Researcher: The target is a thioredoxin-dependent peroxiredoxin from Acetobacteraceae: MIDIGDKAPSFRLQASHGREVDSGKLSGRPYLLYFYPRADTPGCTTQACGIQESLPKFDELDLTVIGVSPDPVAKIDKFAEKFGLQFPLASDPDHALADQYGTWVEKTMYGKMSFGMERSSFLVDGQGIVRGVWRKVKPDAHAALVAEAAAAL

The starting design is a 93-residue minibinder: DVDIDEFMDFFEFSLDPEEKKEIALVFIELAFARLPLSDEDKEVLRRKARELSGPDMERAAYEIVSFILKRFFKDARAMDRFIQEAFDIARRR

Folding the sequences together gives this model.
Amino acid sequence: MIDIGDKAPSFRLQASHGREVDSGKLSGRPYLLYFYPRADTPGCTTQACGIQESLPKFDELDLTVIGVSPDPVAKIDKFAEKFGLQFPLASDPDHALADQYGTWVEKTMYGKMSFGMERSSFLVDGQGIVRGVWRKVKPDAHAALVAEAAAAL
Amino acid sequence: DVDIDEFMDFFEFSLDPEEKKEIALVFIELAFARLPLSDEDKEVLRRKARELSGPDMERAAYEIVSFILKRFFKDARAMDRFIQEAFDIARRR
């Protein structure tokens, strides 16, 4: 399971706006890789909009932000368009990247079992080393937590 | 202890649309029976409940559950008992 001090797994995923996000092209700059369960749902929208509102601050910190969900790219594109989200939202449809980060998890609550992408966030420095880990992160607190951690890099 | 954001994610992603509707309806019943609802709270819940029959049913269900939990529960144990009871009732129906 990925933790602070680990080398971040590499990835190459299709993303919103016809982009491909490639970890090999992020070398030398810090990035945030956050996982969210599903595009265009209330919690995921709150989180993404908070990130969008914070983009000027993240730009000042030289921080690239990438969101990841199991949704197909077409659904992610609609989500980005609907809410004006301008940062890359990547598709992990077989949850392979989520598995490497330990964010594809089994949940059982109140007698119902399911599997899904847990709301998690990972700050990676310019050397590809994990410097921040937030599992079960709260949607409306996320952007502020990230900004604080990134400022301390 | 139950975390409201973790539960709301579970509600959204682990329940099918009919389960969401059933749980939201039980939440309303329990809220009217047991919680100190103001007249304004009652109107909010009645208005959202009308949406459970329409095209925005899943969003309305989410909003009903979220409204009740955020507004009336500061104690995680009390919240957990309320949620557990709602699931128990829905399961029996």

How does it sit?

Modeller: Binder helix 1 runs past target P37, R38, T41 and M109, while its D3, E6 and D9 form salt bridges with target K138, K136 and R119. Helix 5 gathers around target Y110, and helix 4 reaches target P42. All structures and binding changes here are computed, not measured.

Researcher: The first step combines D5Q and F13Q. Binder D5 pairs with target K138, touches P139 and lies near the like-charged D140. Binder F13 rests against target P37 and R38. What is the expected outcome?

Modeller: Probably improved binding, so this becomes the current lead. Q5 keeps target P139, and Q13 touches P37 and G116. Removing charge repulsion may help, as may a slimmer, polar residue at 13, but the two effects cannot be separated.

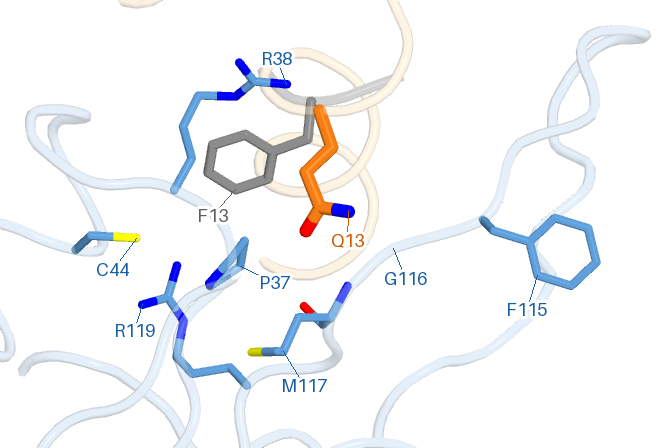
F13Q near target P37, R38 and G116, with the old side chain gray, the new one orange and target residues blue. Here and below, any dashes link polar atoms that lie close in one sampled model; only those that persist from model to model count as bonds in the text.

Researcher: Next come D9I and F10H. Binder D9 touches target P37 and pairs with R119, while F10 lies against target M109 and K112. Tighter or looser than the current lead?

Modeller: Much looser, by prediction. H10 adds hydrogen bonds to target M109, K112 and S114, but I9 cannot pair with R119, and the bridges from binder D3 and E6 vanish too. Those lost charge pairs may outweigh the gains.

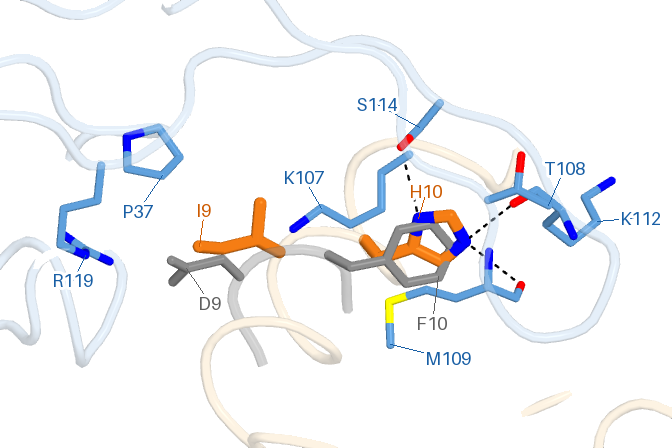
F10H and D9I beside target P37, M109, K112 and R119.

Researcher: Binder Q84 touches target Y110. Does Q84H send predicted binding up, down or flat?

Modeller: Flat. H84 touches the same ring, so either polar side chain seems to serve.

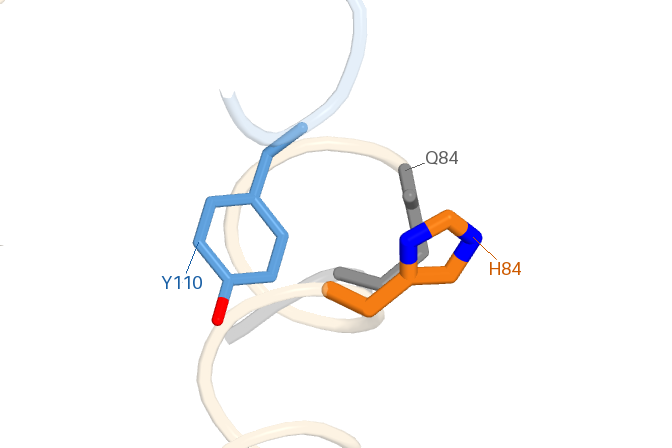
Q84H beside target Y110.

Researcher: What is expected from V2P, Q5I and F87I together? Binder V2 grazes target Y110, Q5 touches P139, and F87 lies against Y110.

Modeller: Probably greatly diminished binding. P2 has no lasting contact, I5 touches target G43 and P139, and I87 stays on Y110. Binder Q13 and L15 lose target G116 and K112, suggesting a shifted fit that cannot be pinned on one substitution.

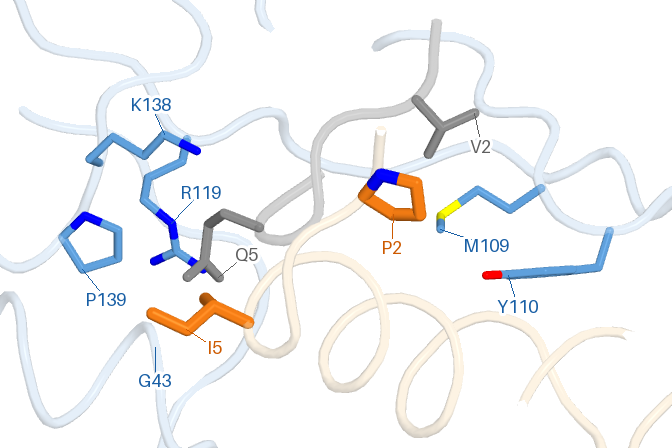
Q5I and V2P near target G43, Y110 and P139.

Researcher: And F87I alone, replacing the binder ring that meets target Y110: tighter or looser?

Modeller: Looser in the model. I87 still reaches Y110, but binder E6, Q13 and L15 all lose contacts. A flat aromatic ring probably supports the tyrosine, and the surrounding fit, better than a short branched chain.

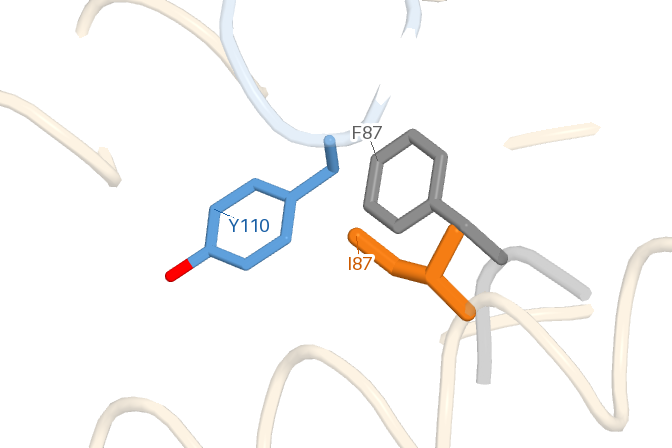
F87I beside target Y110.

Researcher: Now F7I, S14K and E19L. Binder F7 touches target M109 and Y110, S14 hydrogen-bonds to S114, and E19 pairs with K112. Up, down or flat?

Modeller: Down, computationally. I7 keeps only target M109, K14 lies against the like-charged R38, and L19 touches K112 without a salt bridge. Each gives something up, so any could contribute.

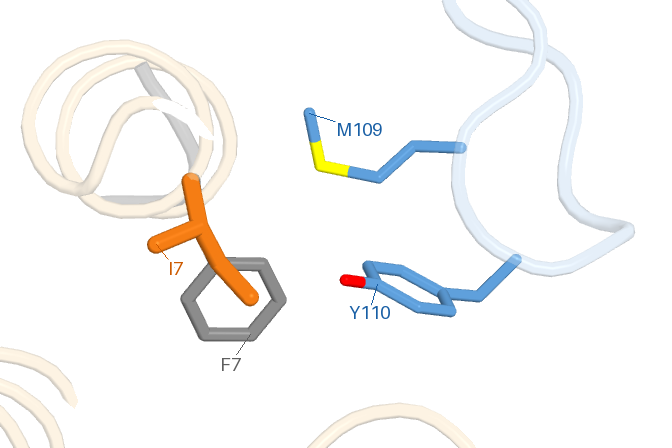
F7I beside target M109 and Y110.

Researcher: Binder R91 hydrogen-bonds to the backbone of target Y110. What should we expect from R91L?

Modeller: Probably unchanged binding. L91 makes no sustained contact, so that hydrogen bond appears dispensable.

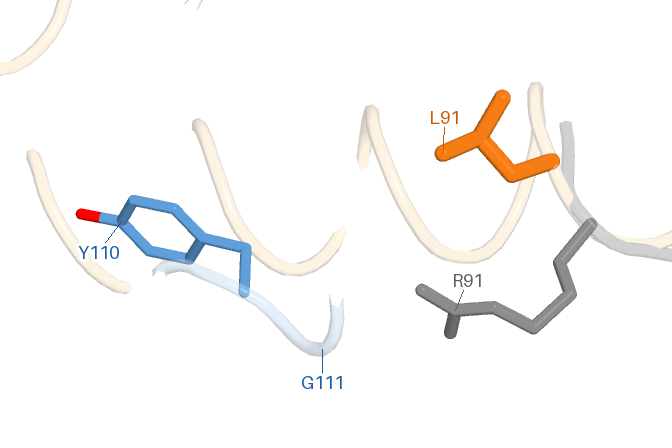
R91L near target Y110 and G111.

Researcher: Binder Y62 rests on target P42. Is the Y62E variant tighter or looser?

Modeller: Predicted tighter, and it becomes the current lead. E62 still touches P42, binder R59 now reaches it too, and binder E12 gains a hydrogen bond to target T41. Removing the bulky ring may let these neighbours settle closer.

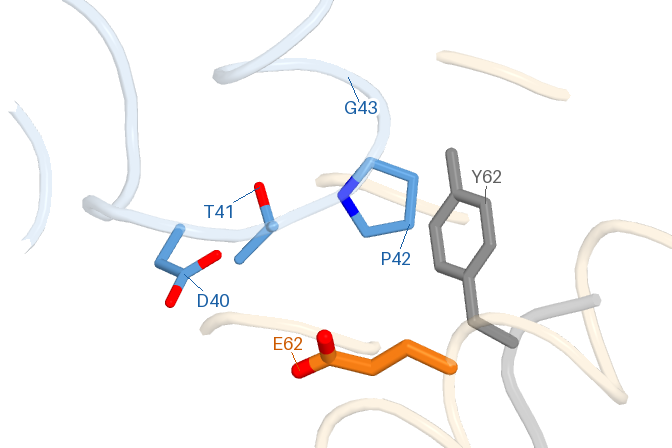
Y62E beside target T41 and P42.

Researcher: Take R59Y with F87I. Binder R59 touches target P42, sits near the like-charged K82, and holds D40 by a salt bridge and a backbone hydrogen bond. Binder F87 meets target Y110. Which way does the prediction move?

Modeller: Down. Y59 lies along target D40, T41 and P42 without those polar bonds, and I87 stays on Y110. F87I was already unfavorable alone, so the tyrosine's share is unclear.

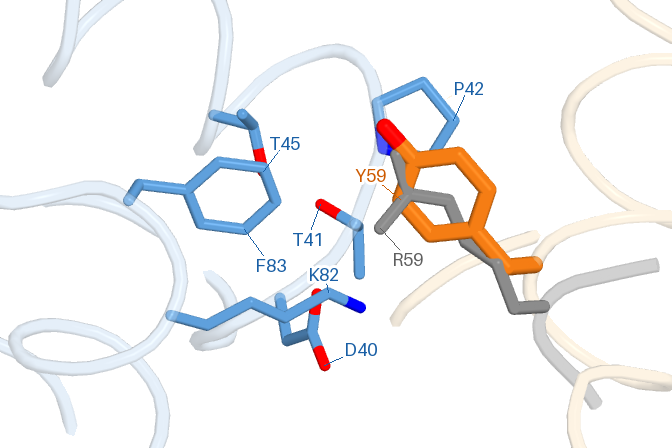
R59Y near target D40, T41, P42 and K82.

Researcher: What is expected from E6F, D9S and R59M? Binder E6, D9 and R59 form salt bridges with target K136, R119 and D40, respectively.

Modeller: Probably far weaker binding. The model cannot place this variant reliably, so there are no new contacts to describe. All these substitutions remove a charge, and the unmatched target partners are a plausible cause.

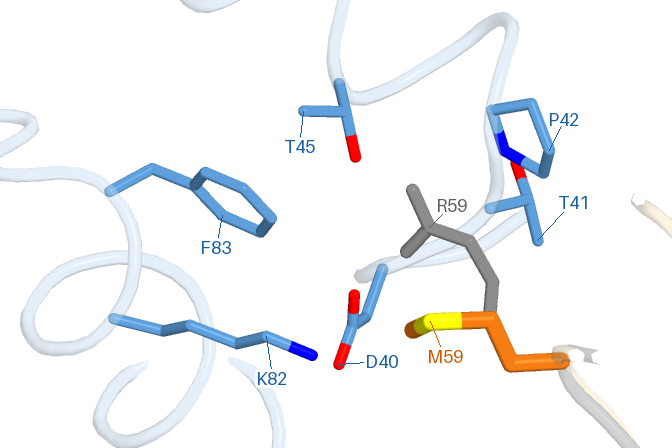
R59M near target D40, P42 and K82, with the variant laid onto the earlier design's pose.

Researcher: Consider D9G alone, at the binder aspartate that touches target P37 and pairs with R119. Tighter or looser?

Modeller: Far looser by prediction, again with no dependable placement. Glycine can destabilize a helix, but the variants carrying isoleucine or serine here also fared very poorly. The shared loss of the R119 salt bridge is the simpler inference.

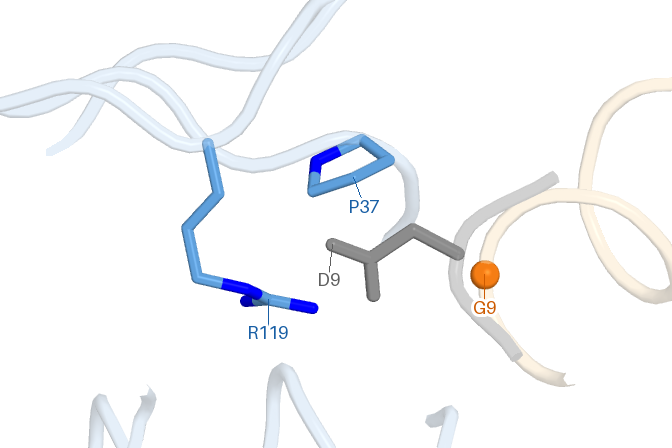
D9G near target P37 and R119.

Researcher: Binder E12 touches and hydrogen-bonds to target T41, and its backbone bonds to R38. Up, down or flat for E12V?

Modeller: Flat in the model. V12 keeps the backbone bond and the T41 contact, so the glutamate's own hydrogen bond seems to add little.

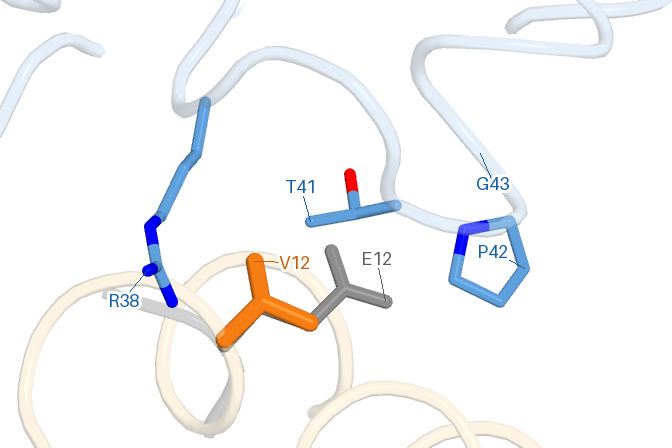
E12V beside target R38 and T41.

Researcher: Binder E63 only brushes target P42. What is the expected outcome of E63I?

Modeller: Probably no change. I63 has no stable contact, as suits a peripheral position. Binder E62 gains a salt bridge to target R38 without evident benefit.

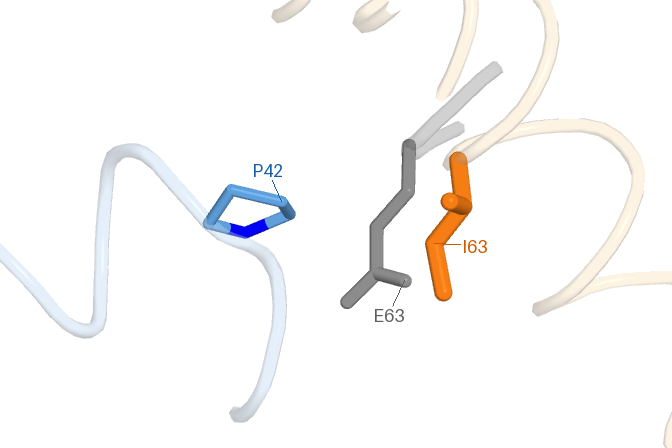
E63I near target P42.

Researcher: Now E12V with S14A and V26A. Binder E12 bonds to target R38 and T41, S14 bonds to S114, and V26 sits off the interface. Tighter or looser?

Modeller: Tighter, as modelled, and this is the new current lead. V12 keeps target T41, A14 grazes K112 and S114, and A26 stays clear. Binder Q13 gains target M117, and binder K20 no longer sits near the like-charged R38. E12V alone was neutral, so the alanines or the combination presumably let helix 1 seat better.

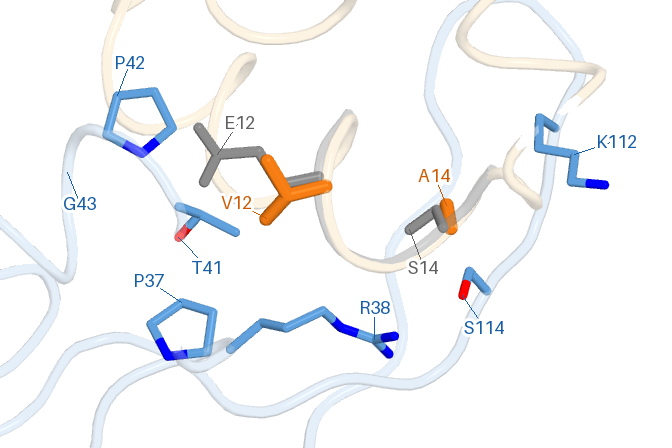
E12V and S14A near target R38, T41, K112 and S114.

Researcher: Binder L15 touches target K112, while R34 has no regular target contact. Where do L15F and R34N take predicted binding?

Modeller: It stays flat. F15 also lies against K112, and N34 remains away from the target. The larger ring seems to offer nothing extra.

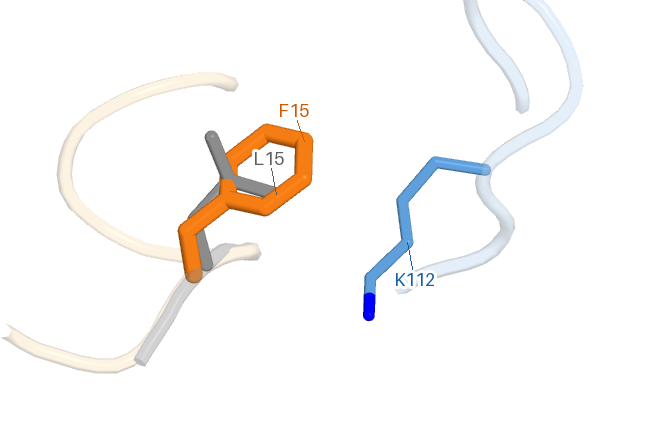
L15F beside target K112.

Researcher: What should we expect from D80S with F87I? Binder D80 and F87 both touch target Y110, and D80 also hydrogen-bonds to it.

Modeller: Probably sharply diminished binding. I87 keeps contact, but S80 hardly reaches Y110, and binder E6 loses its bridges to target K107 and K136. The drop exceeds that of F87I alone on an earlier lead, hinting that D80 matters too.

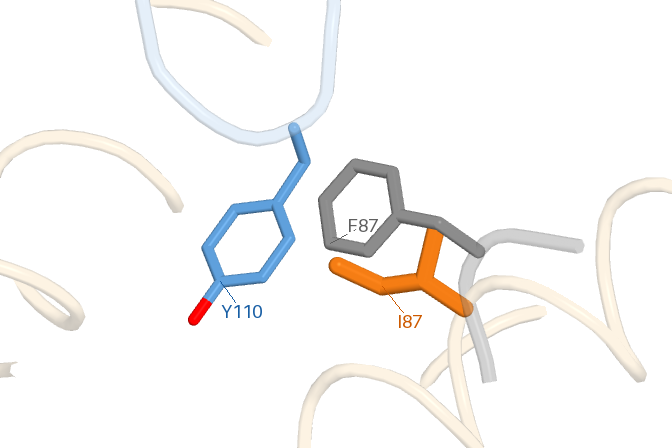
F87I next to target Y110.

Researcher: Then F7L and R91A. Binder F7 touches target Y110, and R91 bonds to its backbone. Tighter or looser?

Modeller: Predicted looser. L7 touches target M109 instead, and A91 makes no lasting contact. Since R91L was tolerated, losing the aromatic contact at 7 is the likelier cause, though it is not isolated.

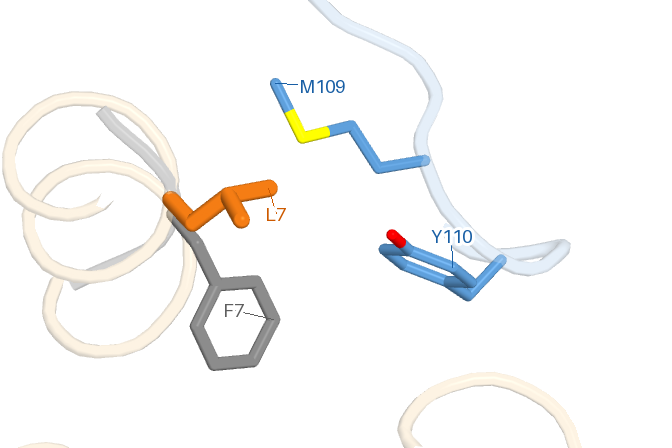
F7L beside target M109 and Y110.

Researcher: Take A14R, E62T and R91H. Binder A14 grazes target K112 and S114, E62 touches T41 and P42, and R91 bonds to the Y110 backbone. Up, down or flat?

Modeller: Far down, in the prediction. R14 hydrogen-bonds to the backbone of target V105, S114 and G116, T62 keeps only P42, and H91 loses its bond. Binder R59 also leaves P42. A long, positive residue may disturb this lysine- and arginine-rich area, but the contacts do not settle the cause.

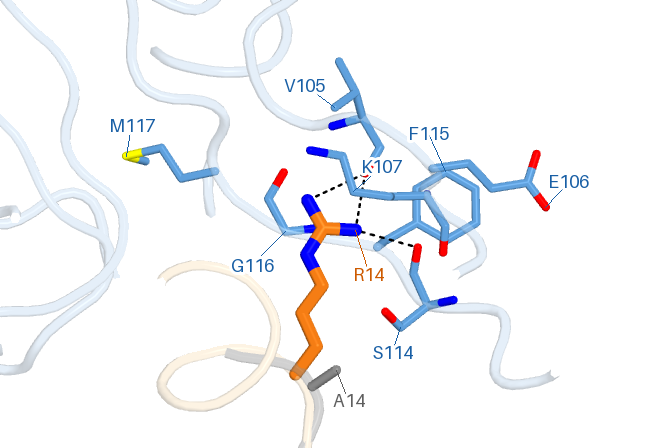
A14R near target V105, S114, F115 and G116.

Researcher: Which design comes out best overall?

Modeller: The one carrying D5Q, E12V, F13Q, S14A, V26A and Y62E. It is predicted to bind far better than the start, with a confidently modelled interface.

Its sequence is: DVDIQEFMDFFVQALDPEEKKEIALAFIELAFARLPLSDEDKEVLRRKARELSGPDMERAAEEIVSFILKRFFKDARAMDRFIQEAFDIARRR

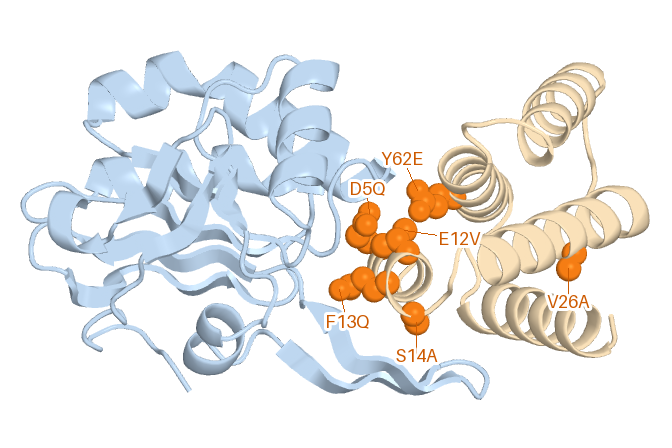
The whole final complex, with the target pale blue, the binder pale orange and side chains that differ from the start as orange spheres.

Researcher: So what does this target want from a binder?

Modeller: The predictions favor an acidic face on helix 1, above all binder D9 against target R119, with E6 near K107 and K136. They also favor enclosing target Y110 with aromatic F87 and, less directly shown, aromatic F7 and hydrogen-bonding D80. Near target P42, glutamate is preferred to tyrosine at binder position 62, alongside R59 paired with target D40. Glutamines at binder 5 and 13 and alanine at 14 accompany gains, though only in combinations. Binder positions 12, 15, 63, 84 and 91 tolerate some change.

The predictions argue against removing the charge at binder 9, swapping the rings around target Y110 for aliphatic chains and, more tentatively, placing a long basic residue at binder 14. Extra hydrogen bonds are not enough to rescue a variant that gives up established contacts.